The target was a cupin domain-containing protein from Dongia sp.

Target sequence: MGVKLIRFGSNPPAIETGMPGNVISGNPSTKLQNYYTDQTGQFFAGIWESAPGKWQVSYGEEEFCAILAGKAVLTNVEGVAETFQKGDAFVIPKGFTGSWETIEAVKKWYVIFEPKV

Starting antibody Fv, with heavy (HC) and light (LC) chains each numbered sequentially: VH: DVQLQESGPSLVKPSQTLSLTCSVTGDSVRSGRYSWIRKFPGNRLEYMGFVALEDIISYNPSLKSRISITRDTSKNQYYLDLNSVTTEDTATYYCANMKRGYWGQGTLVTVSA VL: DIVLTQSPATLSVTPGNSVSLSCRASQSLENKMHWYQQKSHESPRLLIKYASTLISGIPSRFSGSGSGTDFTLSINSVETEDFGMYFCQQSQESLYTFGGGTKLEIK

Modelled complex:
């Protein structure tokens, strides 16, 4: 019996909605559809959206992001800022701390790896 | 075999912060939605809020100014902080993954001078 | 918030008889309504998901029906272990809400 592939858009999971913690400004309502979690609970893949706003972040996991729409700025604790927009892909490594700002409503694909010690 | 277990004080004084821990075994606290629910004397249930993947957090509006839910994936735990408690916050507090049908056994917290 | 109104608040029944519990929603849930049982000193137990799907391990005397705003939990031939509280819960919105509960007690 073969393992089936999971296509984003097919049999979509329920949309999870909420807000990030530690909001600095704006009202960044968020939506999430997590299409896949592996059996170990360490690998996740799905679609995430955010309305404009800024919040503090601290990553305990590795995250790949592909921006499908909108514009975001990530700033580290030393104040170094980088802008990402439609067509950009990047990795947020474990240990990144700083802020995420959604400038224009963002839609992204994500892949997350949660390491075990 | 998934288990959730609440821990924390059973007695809190008014105006203080109620702090509870939910320890999760057999499942990752990062996967899916982990929630806090409380049951008042008189058997009314109140959904307090949740934390989910991508640190999406949502709080019951009636608690918004007082509640904080956080998560520590390295310990496989998540937490409830409820500030400025009154005797009306006396309840049995549950942690749960409701979509998968897992509940802790509940912990009674009494708010009394 | 979606308000769930359960009726009656208390339902007294002789074991062996059948009962129906009502849950009404302030707006359409489609089928995203679930039923819980809670006995004294226990955690809530999911009985029915998505209005009518019986959870594995729950006795077949329990059934659920309805959609939209009106939902019913039916218990055929109530047994003594069935006494306790029953709650409906909606998952149409991310922030879940519960009904006020129906207490099922011995007549």
């Amino acid at each position: 019996m073969g393992v089936k592939l999971i296509r984003f858009g097919s049999n979509p999971p329920a949309i999870e909605t909420g807000m990030p913690g530690n909001v600095i400004s704006g009202n960044p309502s968020t939506k999430l559809q997590n299409y896949y979690t592996d059996q170990t609970g360490q690998f996740f893949a799905g679609i995430w959206e955010s309305a404009p706003g800024k919040w503090q972040v601290s990553y305990g996991e590795e995250e790949f992001c592909a921006i499908l729409a909108g514009k975001a700025v990530l700033t580290n604790v030393e104040g170094v800022a980088e802008t990402f927009q439609k067509g950009d892909a990047f990795v947020i490594p474990k240990g990144f701390t700083g802020s995420w700002e959604t400038i224009e409503a963002v839609k992204k694909w994500y892949v997350i790896f949660e390491p075990k010690v | 075999d998934v288990q959730l277990q609440e821990s924390g004080p059973s007695l809190v004084k008014p105006s203080q912060t109620l702090s509870l821990t939910c320890s999760v075994t057999g499942d990752s606290v990062r996967s899916g939605r982990y929630s806090w629910i409380r049951k008042f004397p008189g058997n009314r249930l109140e959904y307090m809020g949740f934390v989910a993947l991508e640190d999406i957090i949502s709080y019951n509006p009636s608690l918004k100014s007082r509640i904080s839910i956080t998560r520590d994936t390295s310990k496989n735990q998540y937490y409830l902080d409820l500030n400025s408690v009154t005797t009306e916050d006396t309840a049995t507090y549950y942690c749960a993954n409701m979509k998968r049908g897992y509940w802790g056994q509940g912990t009674l917290v009494t708010v009394s001078a | 918030d979606i308000v769930l109104t359960q009726s009656p608040a208390t339902l007294s029944v002789t074991p062996g008889n059948s009962v129906s519990l009502s849950c009404r929603a302030s707006q359409s849930l489609e089928n995203k309504m679930h039923w819980y049982q809670q006995k004294s000193h226990e955690s809530p137990r999911l009985l029915i998901k998505y209005a009518s799907t019986l959870i594995s391990g729950i006795p077949s005397r329990f059934s659920g029906s309805g959609s939209g705003t009106d939902f019913t939990l039916s218990i055929n031939s109530v047994e003594t272990e069935d006494f306790g509280m029953y709650f409906c819960q909606q998952s149409q919105e991310s922030l879940y809400t519960f009904g006020g509960g129906t207490k099922l007690e011995i007549k």

Every statement about binding here rests on a computed assessment of predicted structures, and nothing was measured.

The first trial, HC A52→P in CDR-H2, was predicted to diminish binding greatly. The alanine had only grazed target E16, and with proline the complex could not be modelled reliably. Proline restricts the backbone and lacks an amide hydrogen, so it may have distorted the loop. The starting design remained the incumbent, the best so far and the basis for the next change.

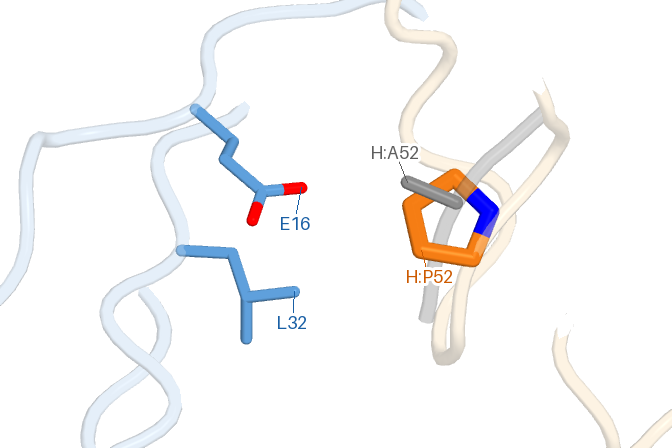
HC A52→P near target E16 and L32, with the old side chain in gray, the new one in orange and target residues in blue. Dashes in these pictures mark polar contacts in a single prediction; the text counts only contacts that most of the models share.

Combining HC R30→K in CDR-H1 with HC E54→Y and HC I57→D in CDR-H2 gave a far poorer predicted binder. In the incumbent, HC R30 and HC E54 formed salt bridges with target E114 and K108, respectively, while HC I57 made a backbone hydrogen bond with target M19. The variant had no trustworthy placement on the target, so the damage could not be traced to any one change.

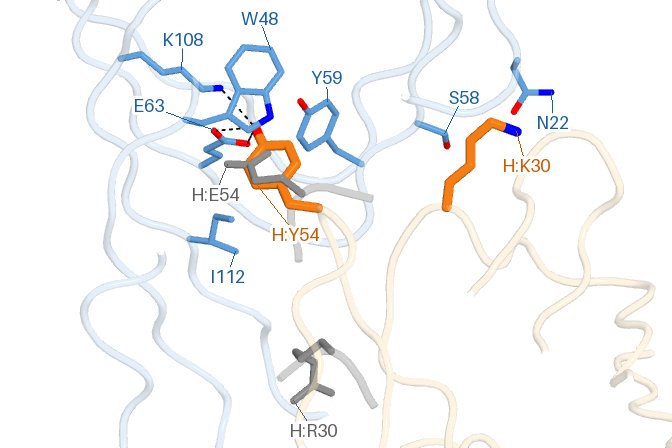
HC E54→Y and HC R30→K, with target W48, E63, K108 and I112.

With HC D55→N in CDR-H2, predicted binding was improved. The aspartate had lain at the fringe of target M19, P20 and G21, whereas the asparagine formed a main-chain hydrogen bond with G21. Since that bond involved no side chain, removing the charge may have helped indirectly, by letting the loop settle closer. This variant became the incumbent.

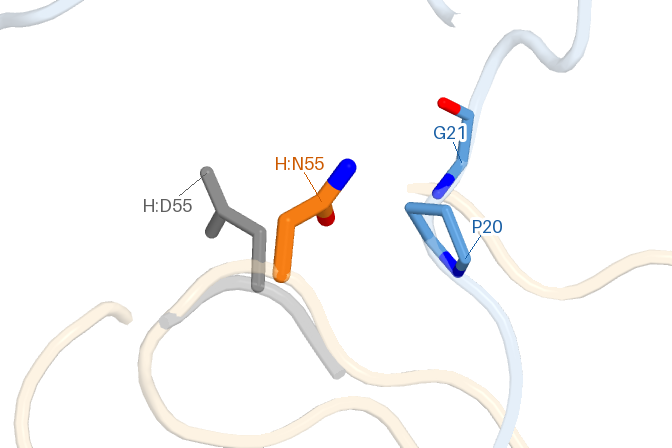
HC D55→N beside target P20 and G21.

Next came HC R30→I with HC L53→K, and computed binding went down steeply. The arginine had paired with target E61 and E114, and the CDR-H2 leucine had rested against target L32, N34, F44, Y110 and I112. No dependable model emerged for the variant. Placing a charge on that largely nonpolar surface was a plausible cost, although it was not tested alone.

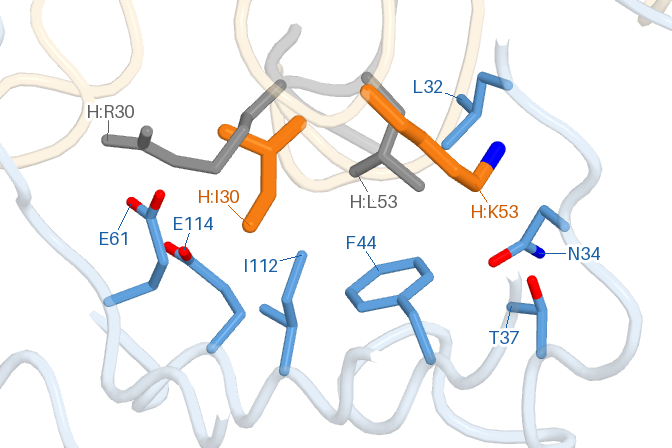
HC L53→K and HC R30→I, with target L32, F44, E61, I112 and E114.

HC S28→H, HC S31→Y and HC F50→Y together reduced predicted binding severely. In CDR-H1, HC S28 had hydrogen-bonded to target E114 and HC S31 had touched target F44, while HC F50 in CDR-H2 had leaned on target E16. Each replacement was larger, which suggested crowding, but the resulting structure was too uncertain to confirm it.

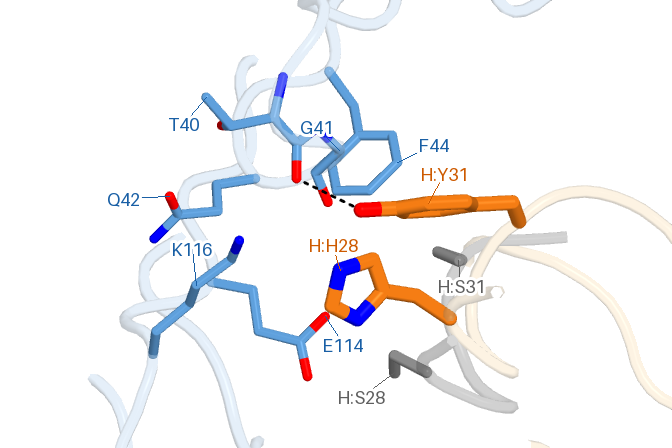
HC S31→Y and HC S28→H near target G41, Q42, F44 and E114.

A trial of HC R30→H, HC I57→L and LC S94→D produced a much poorer predicted binder. Histidine still reached target E61 and E114, but without the salt bridges. The backbone bond to target M19 survived, and the new CDR-L3 aspartate hydrogen-bonded to target T17, while HC F50 lost its contact with target E16. An added negative charge near E16 may have contributed to the decline.

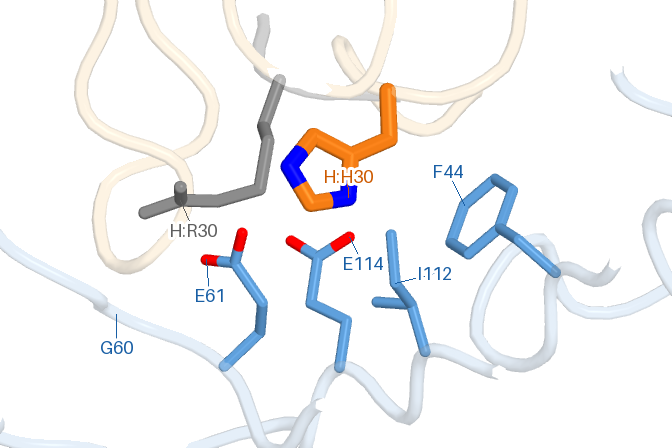
HC R30→H among target F44, G60, E61 and E114.

The pair HC R30→L and HC E54→L was predicted to boost binding. HC L30 gave up the salt bridges to target E61 and E114 but stayed in contact with both and reached target F44, which HC S31 released. HC E54 had bridged to target K108 while lying close to the like-charged E63; its replacement nestled against target W48, Y110 and I112.

Nonpolar packing on these strands, along with relief of the repulsion, apparently outweighed the lost ion pairs. Neither leucine could be credited separately, and both passed into the new incumbent.

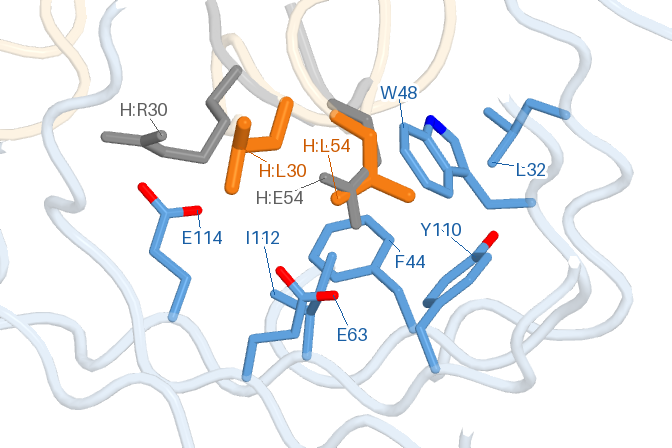
HC E54→L and HC R30→L, with target F44, W48, E63, Y110, I112 and E114.

Computed binding went down sharply with HC F50→M, HC L53→I and HC I57→V, all in CDR-H2. Methionine scarcely reached target E16, and isoleucine kept target L32, F44 and I112 but lost N34 and Y110. Valine preserved the backbone bond to target M19. Thinner side-chain packing was therefore a likelier cause than disrupted backbone pairing.

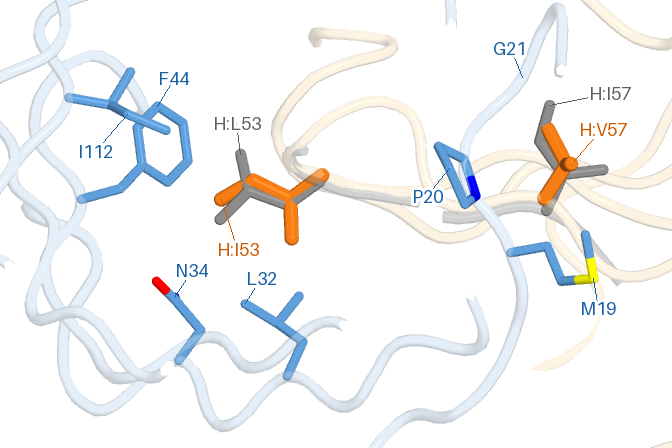
HC L53→I and HC I57→V, with target M19, L32, N34, F44 and I112.

When HC L53→I was paired instead with HC I56→V, predicted binding was reduced. This time the isoleucine lost target I112, while the shorter valine, also in CDR-H2, retained target G18 and L32 but lost T17 and T30. New hydrogen bonds from LC S94 to the target backbone did not compensate. Isoleucine branches nearer the backbone than leucine and may have fitted this site less well.

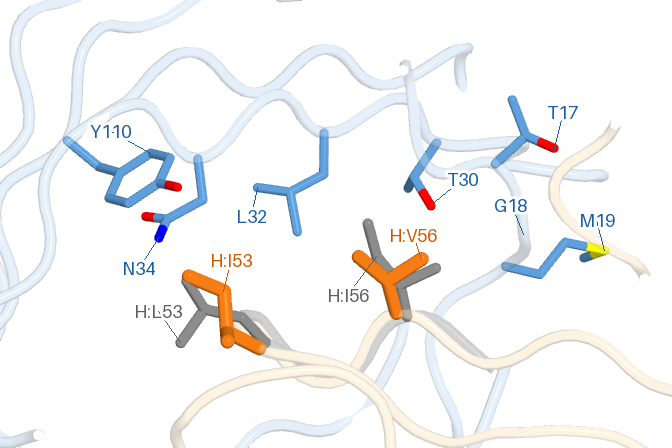
HC I56→V and HC L53→I near target T17, G18, T30, L32 and Y110.

On its own, HC A52→R made a poorer predicted binder. Arginine kept the alanine's contact with target E16, added a salt bridge to it and reached target L32, although HC F50 lost its hold on E16. These mostly favorable contacts did not explain the result. Accommodating a long, charged side chain may have cost more than the ion pair returned.

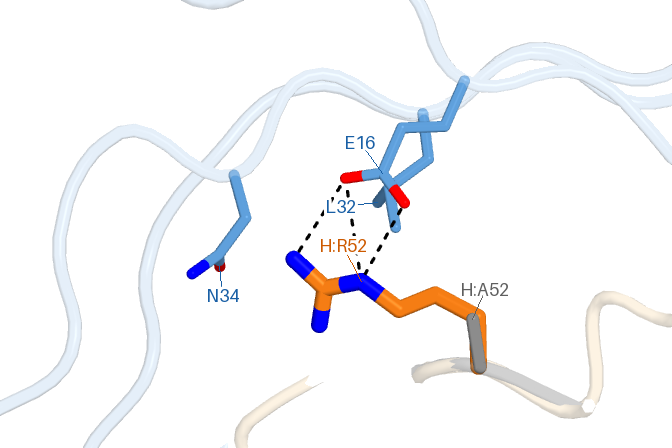
HC A52→R beside target E16, L32 and N34.

HC R33→K, HC I56→V and HC K99→E were tried together, and computed binding went up. The CDR-H1 lysine maintained the salt bridge with target E16 and also packed against it. Valine held target T17, G18 and L32, and LC S94 gained hydrogen bonds to target E16 and the backbone of I15 and T17.

There were apparent costs: HC E99 in CDR-H3 brought a like charge near target E16, HC F50 and HC A52 withdrew from that residue, and HC L53 lost target L32. The rearranged polar contacts may have outweighed these, though no single change was isolated as the cause. All three were carried forward in the incumbent.

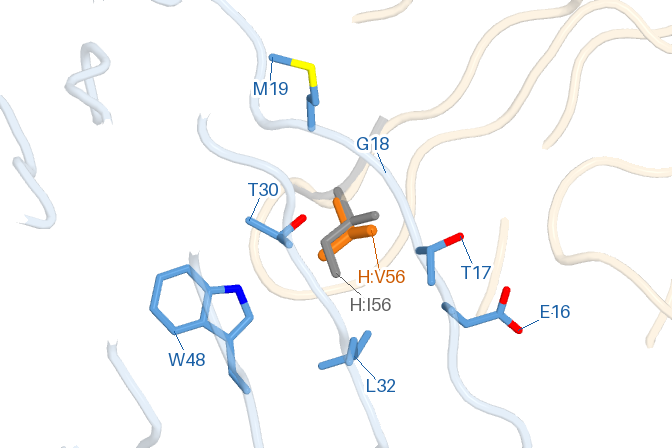
HC I56→V among target T17, G18, T30 and L32.

The combination of HC S28→G, HC L54→V and LC S94→G was predicted to diminish binding. The glycines removed the serines' hydrogen bonds, to target E114 on the HC side and to target I15, E16 and T17 on the LC side. Valine kept target W48 and Y110 but exchanged I112 for L32. New backbone hydrogen bonds to target W48 and E114 evidently fell short of replacing what was lost.

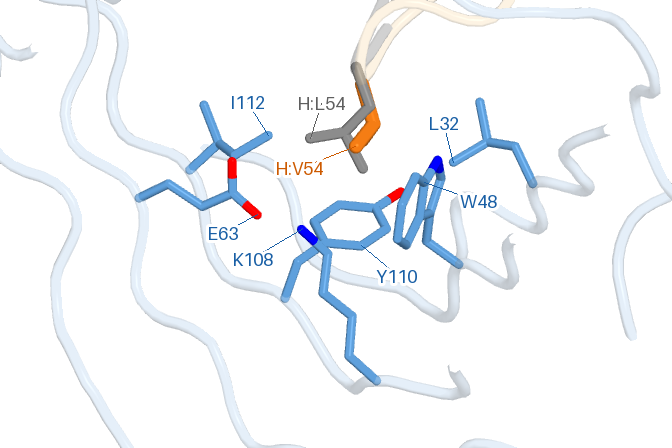
HC L54→V with target L32, W48, Y110 and I112.

Predicted binding was reduced by HC S28→L, HC S31→T and HC L53→V. HC L28 could not keep the serine's hydrogen bond to target E114, although the threonine bonded to that residue instead. HC V53 gained target L32 but lost N34 and I112, and HC L30 came away from target F44 and E114. The new CDR-H1 contacts seemed a poor trade for the packing of the incumbent's leucines.

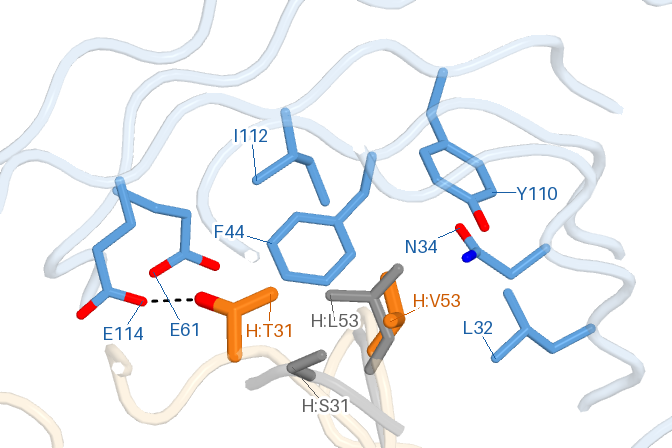
HC L53→V and HC S31→T, with target N34, F44, I112 and E114.

HC K33→R with HC L54→M yielded a poorer predicted binder. The restored arginine kept the salt bridge to target E16 without the lysine's packing, and LC S94 lost its bonds to target I15 and E16. Methionine retained the leucine's partners and extended to target L32 and the acidic E63. Either the looser arrangement around E16 or a flexible nonpolar chain beside a charge could have been responsible.

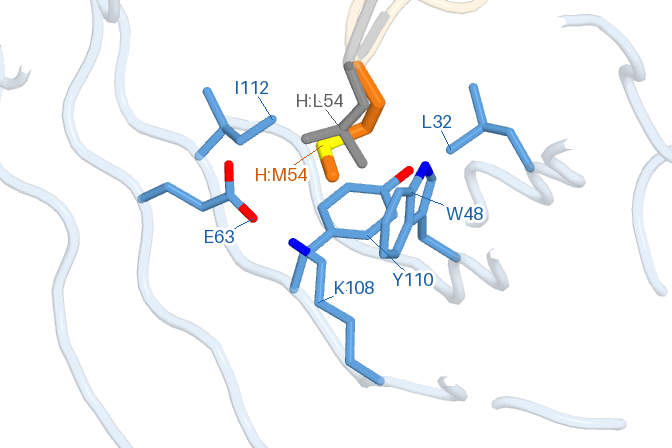
HC L54→M with target L32, W48, E63, Y110 and I112.

After HC S31→R and LC E93→T, predicted binding was essentially unchanged. Arginine lay against target T37, which the serine had only brushed, and neither residue at LC position 93 in CDR-L3 engaged the target consistently. Both changes appeared peripheral, and the incumbent was retained without them.

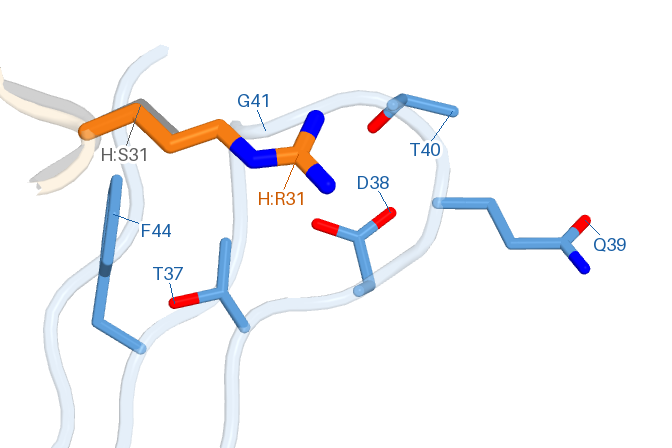
HC S31→R near target T37, D38, Q39 and F44.

With HC L30→T and HC S31→F, computed binding went down by a wide margin. Threonine surrendered the leucine's packing against target F44, E61 and E114. Phenylalanine took over that surface and reached target I112, but the hydrogen bonds from HC S28 to target E114 and from LC S94 to target E16 disappeared. Covering the same patch from a neighboring position was apparently no substitute.

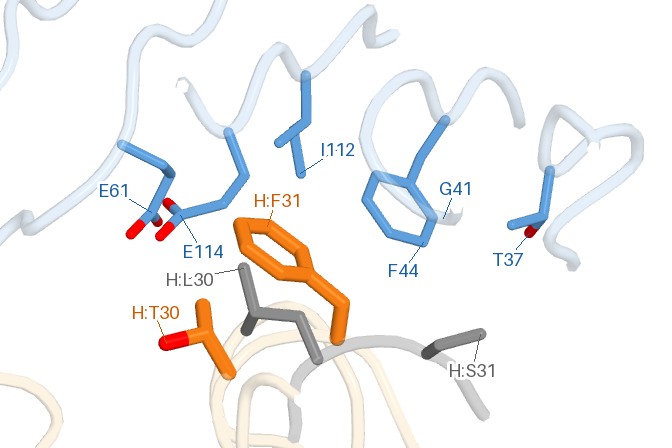
HC S31→F and HC L30→T, with target F44, E61, I112 and E114.

HC L30→Y, HC L53→D and HC I57→L were predicted to diminish binding drastically. Both replaced leucines had contacted target F44, and HC I57 had paired with the backbone of target M19. The variant could not be positioned with confidence. A carboxylate facing target F44, Y110 and I112 was a likely liability, though the other changes may have shared the blame.

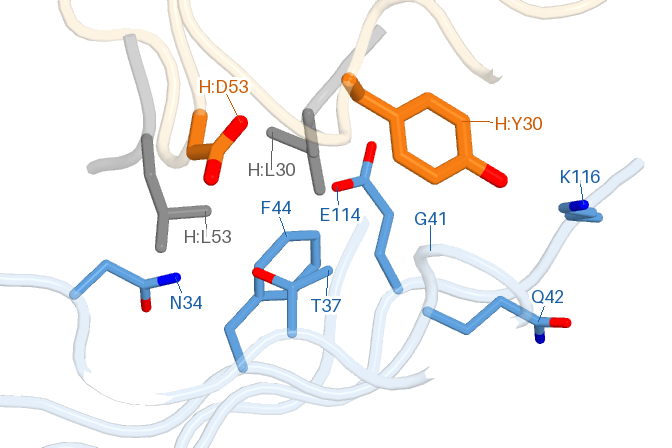
HC L30→Y and HC L53→D near target N34, T37, F44 and E114.

The best design overall was the incumbent carrying HC R30→L, HC R33→K, HC E54→L, HC D55→N, HC I56→V and HC K99→E, with the LC unaltered. It was a far better predicted binder than the starting design, and its interface was modelled with confidence.

Final sequence: VH: DVQLQESGPSLVKPSQTLSLTCSVTGDSVLSGKYSWIRKFPGNRLEYMGFVALLNVISYNPSLKSRISITRDTSKNQYYLDLNSVTTEDTATYYCANMERGYWGQGTLVTVSA VL: DIVLTQSPATLSVTPGNSVSLSCRASQSLENKMHWYQQKSHESPRLLIKYASTLISGIPSRFSGSGSGTDFTLSINSVETEDFGMYFCQQSQESLYTFGGGTKLEIK

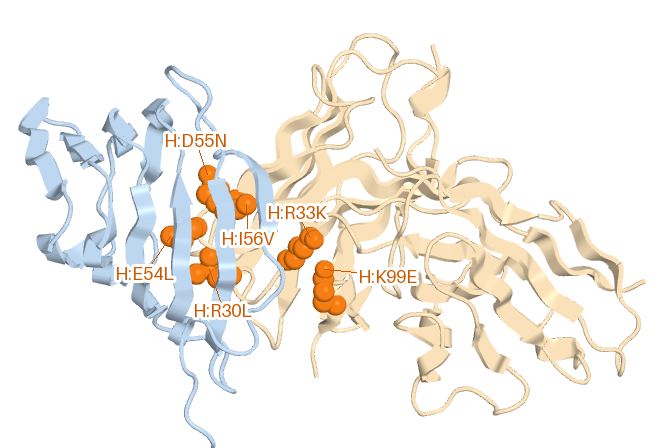
The whole final complex, with the target in pale blue, the binder in pale orange and side chains that differ from the start as orange spheres.

The predictions favored leucines at HC positions 30, 53 and 54, covering the nonpolar surface formed by target F44, W48, Y110 and I112. Shape seemed to matter along with hydrophobicity, since every variant that replaced one of these leucines fared worse, even with isoleucine, valine or methionine, although each also carried other changes. Beside them, a compact aliphatic residue at HC position 56 met target T17, G18 and L32, and HC I57 paired with the backbone of target M19. Neutral asparagine was preferred to aspartate at HC position 55, though its bond to target G21 did not persist in the final model.

Around this core, the favored design had lysine at HC position 33 against target E16, and small hydrogen-bonding side chains at HC S28 and LC S94, facing target E114 and the I15 to T17 stretch, respectively. HC E99 came with an improvement but had no demonstrated merit of its own. The predictions argued against proline or arginine in place of HC A52 and, less directly, against charge at HC position 53 and aromatic bulk at HC position 31. On this target, well-fitted nonpolar packing appeared to do more for predicted binding than additional salt bridges.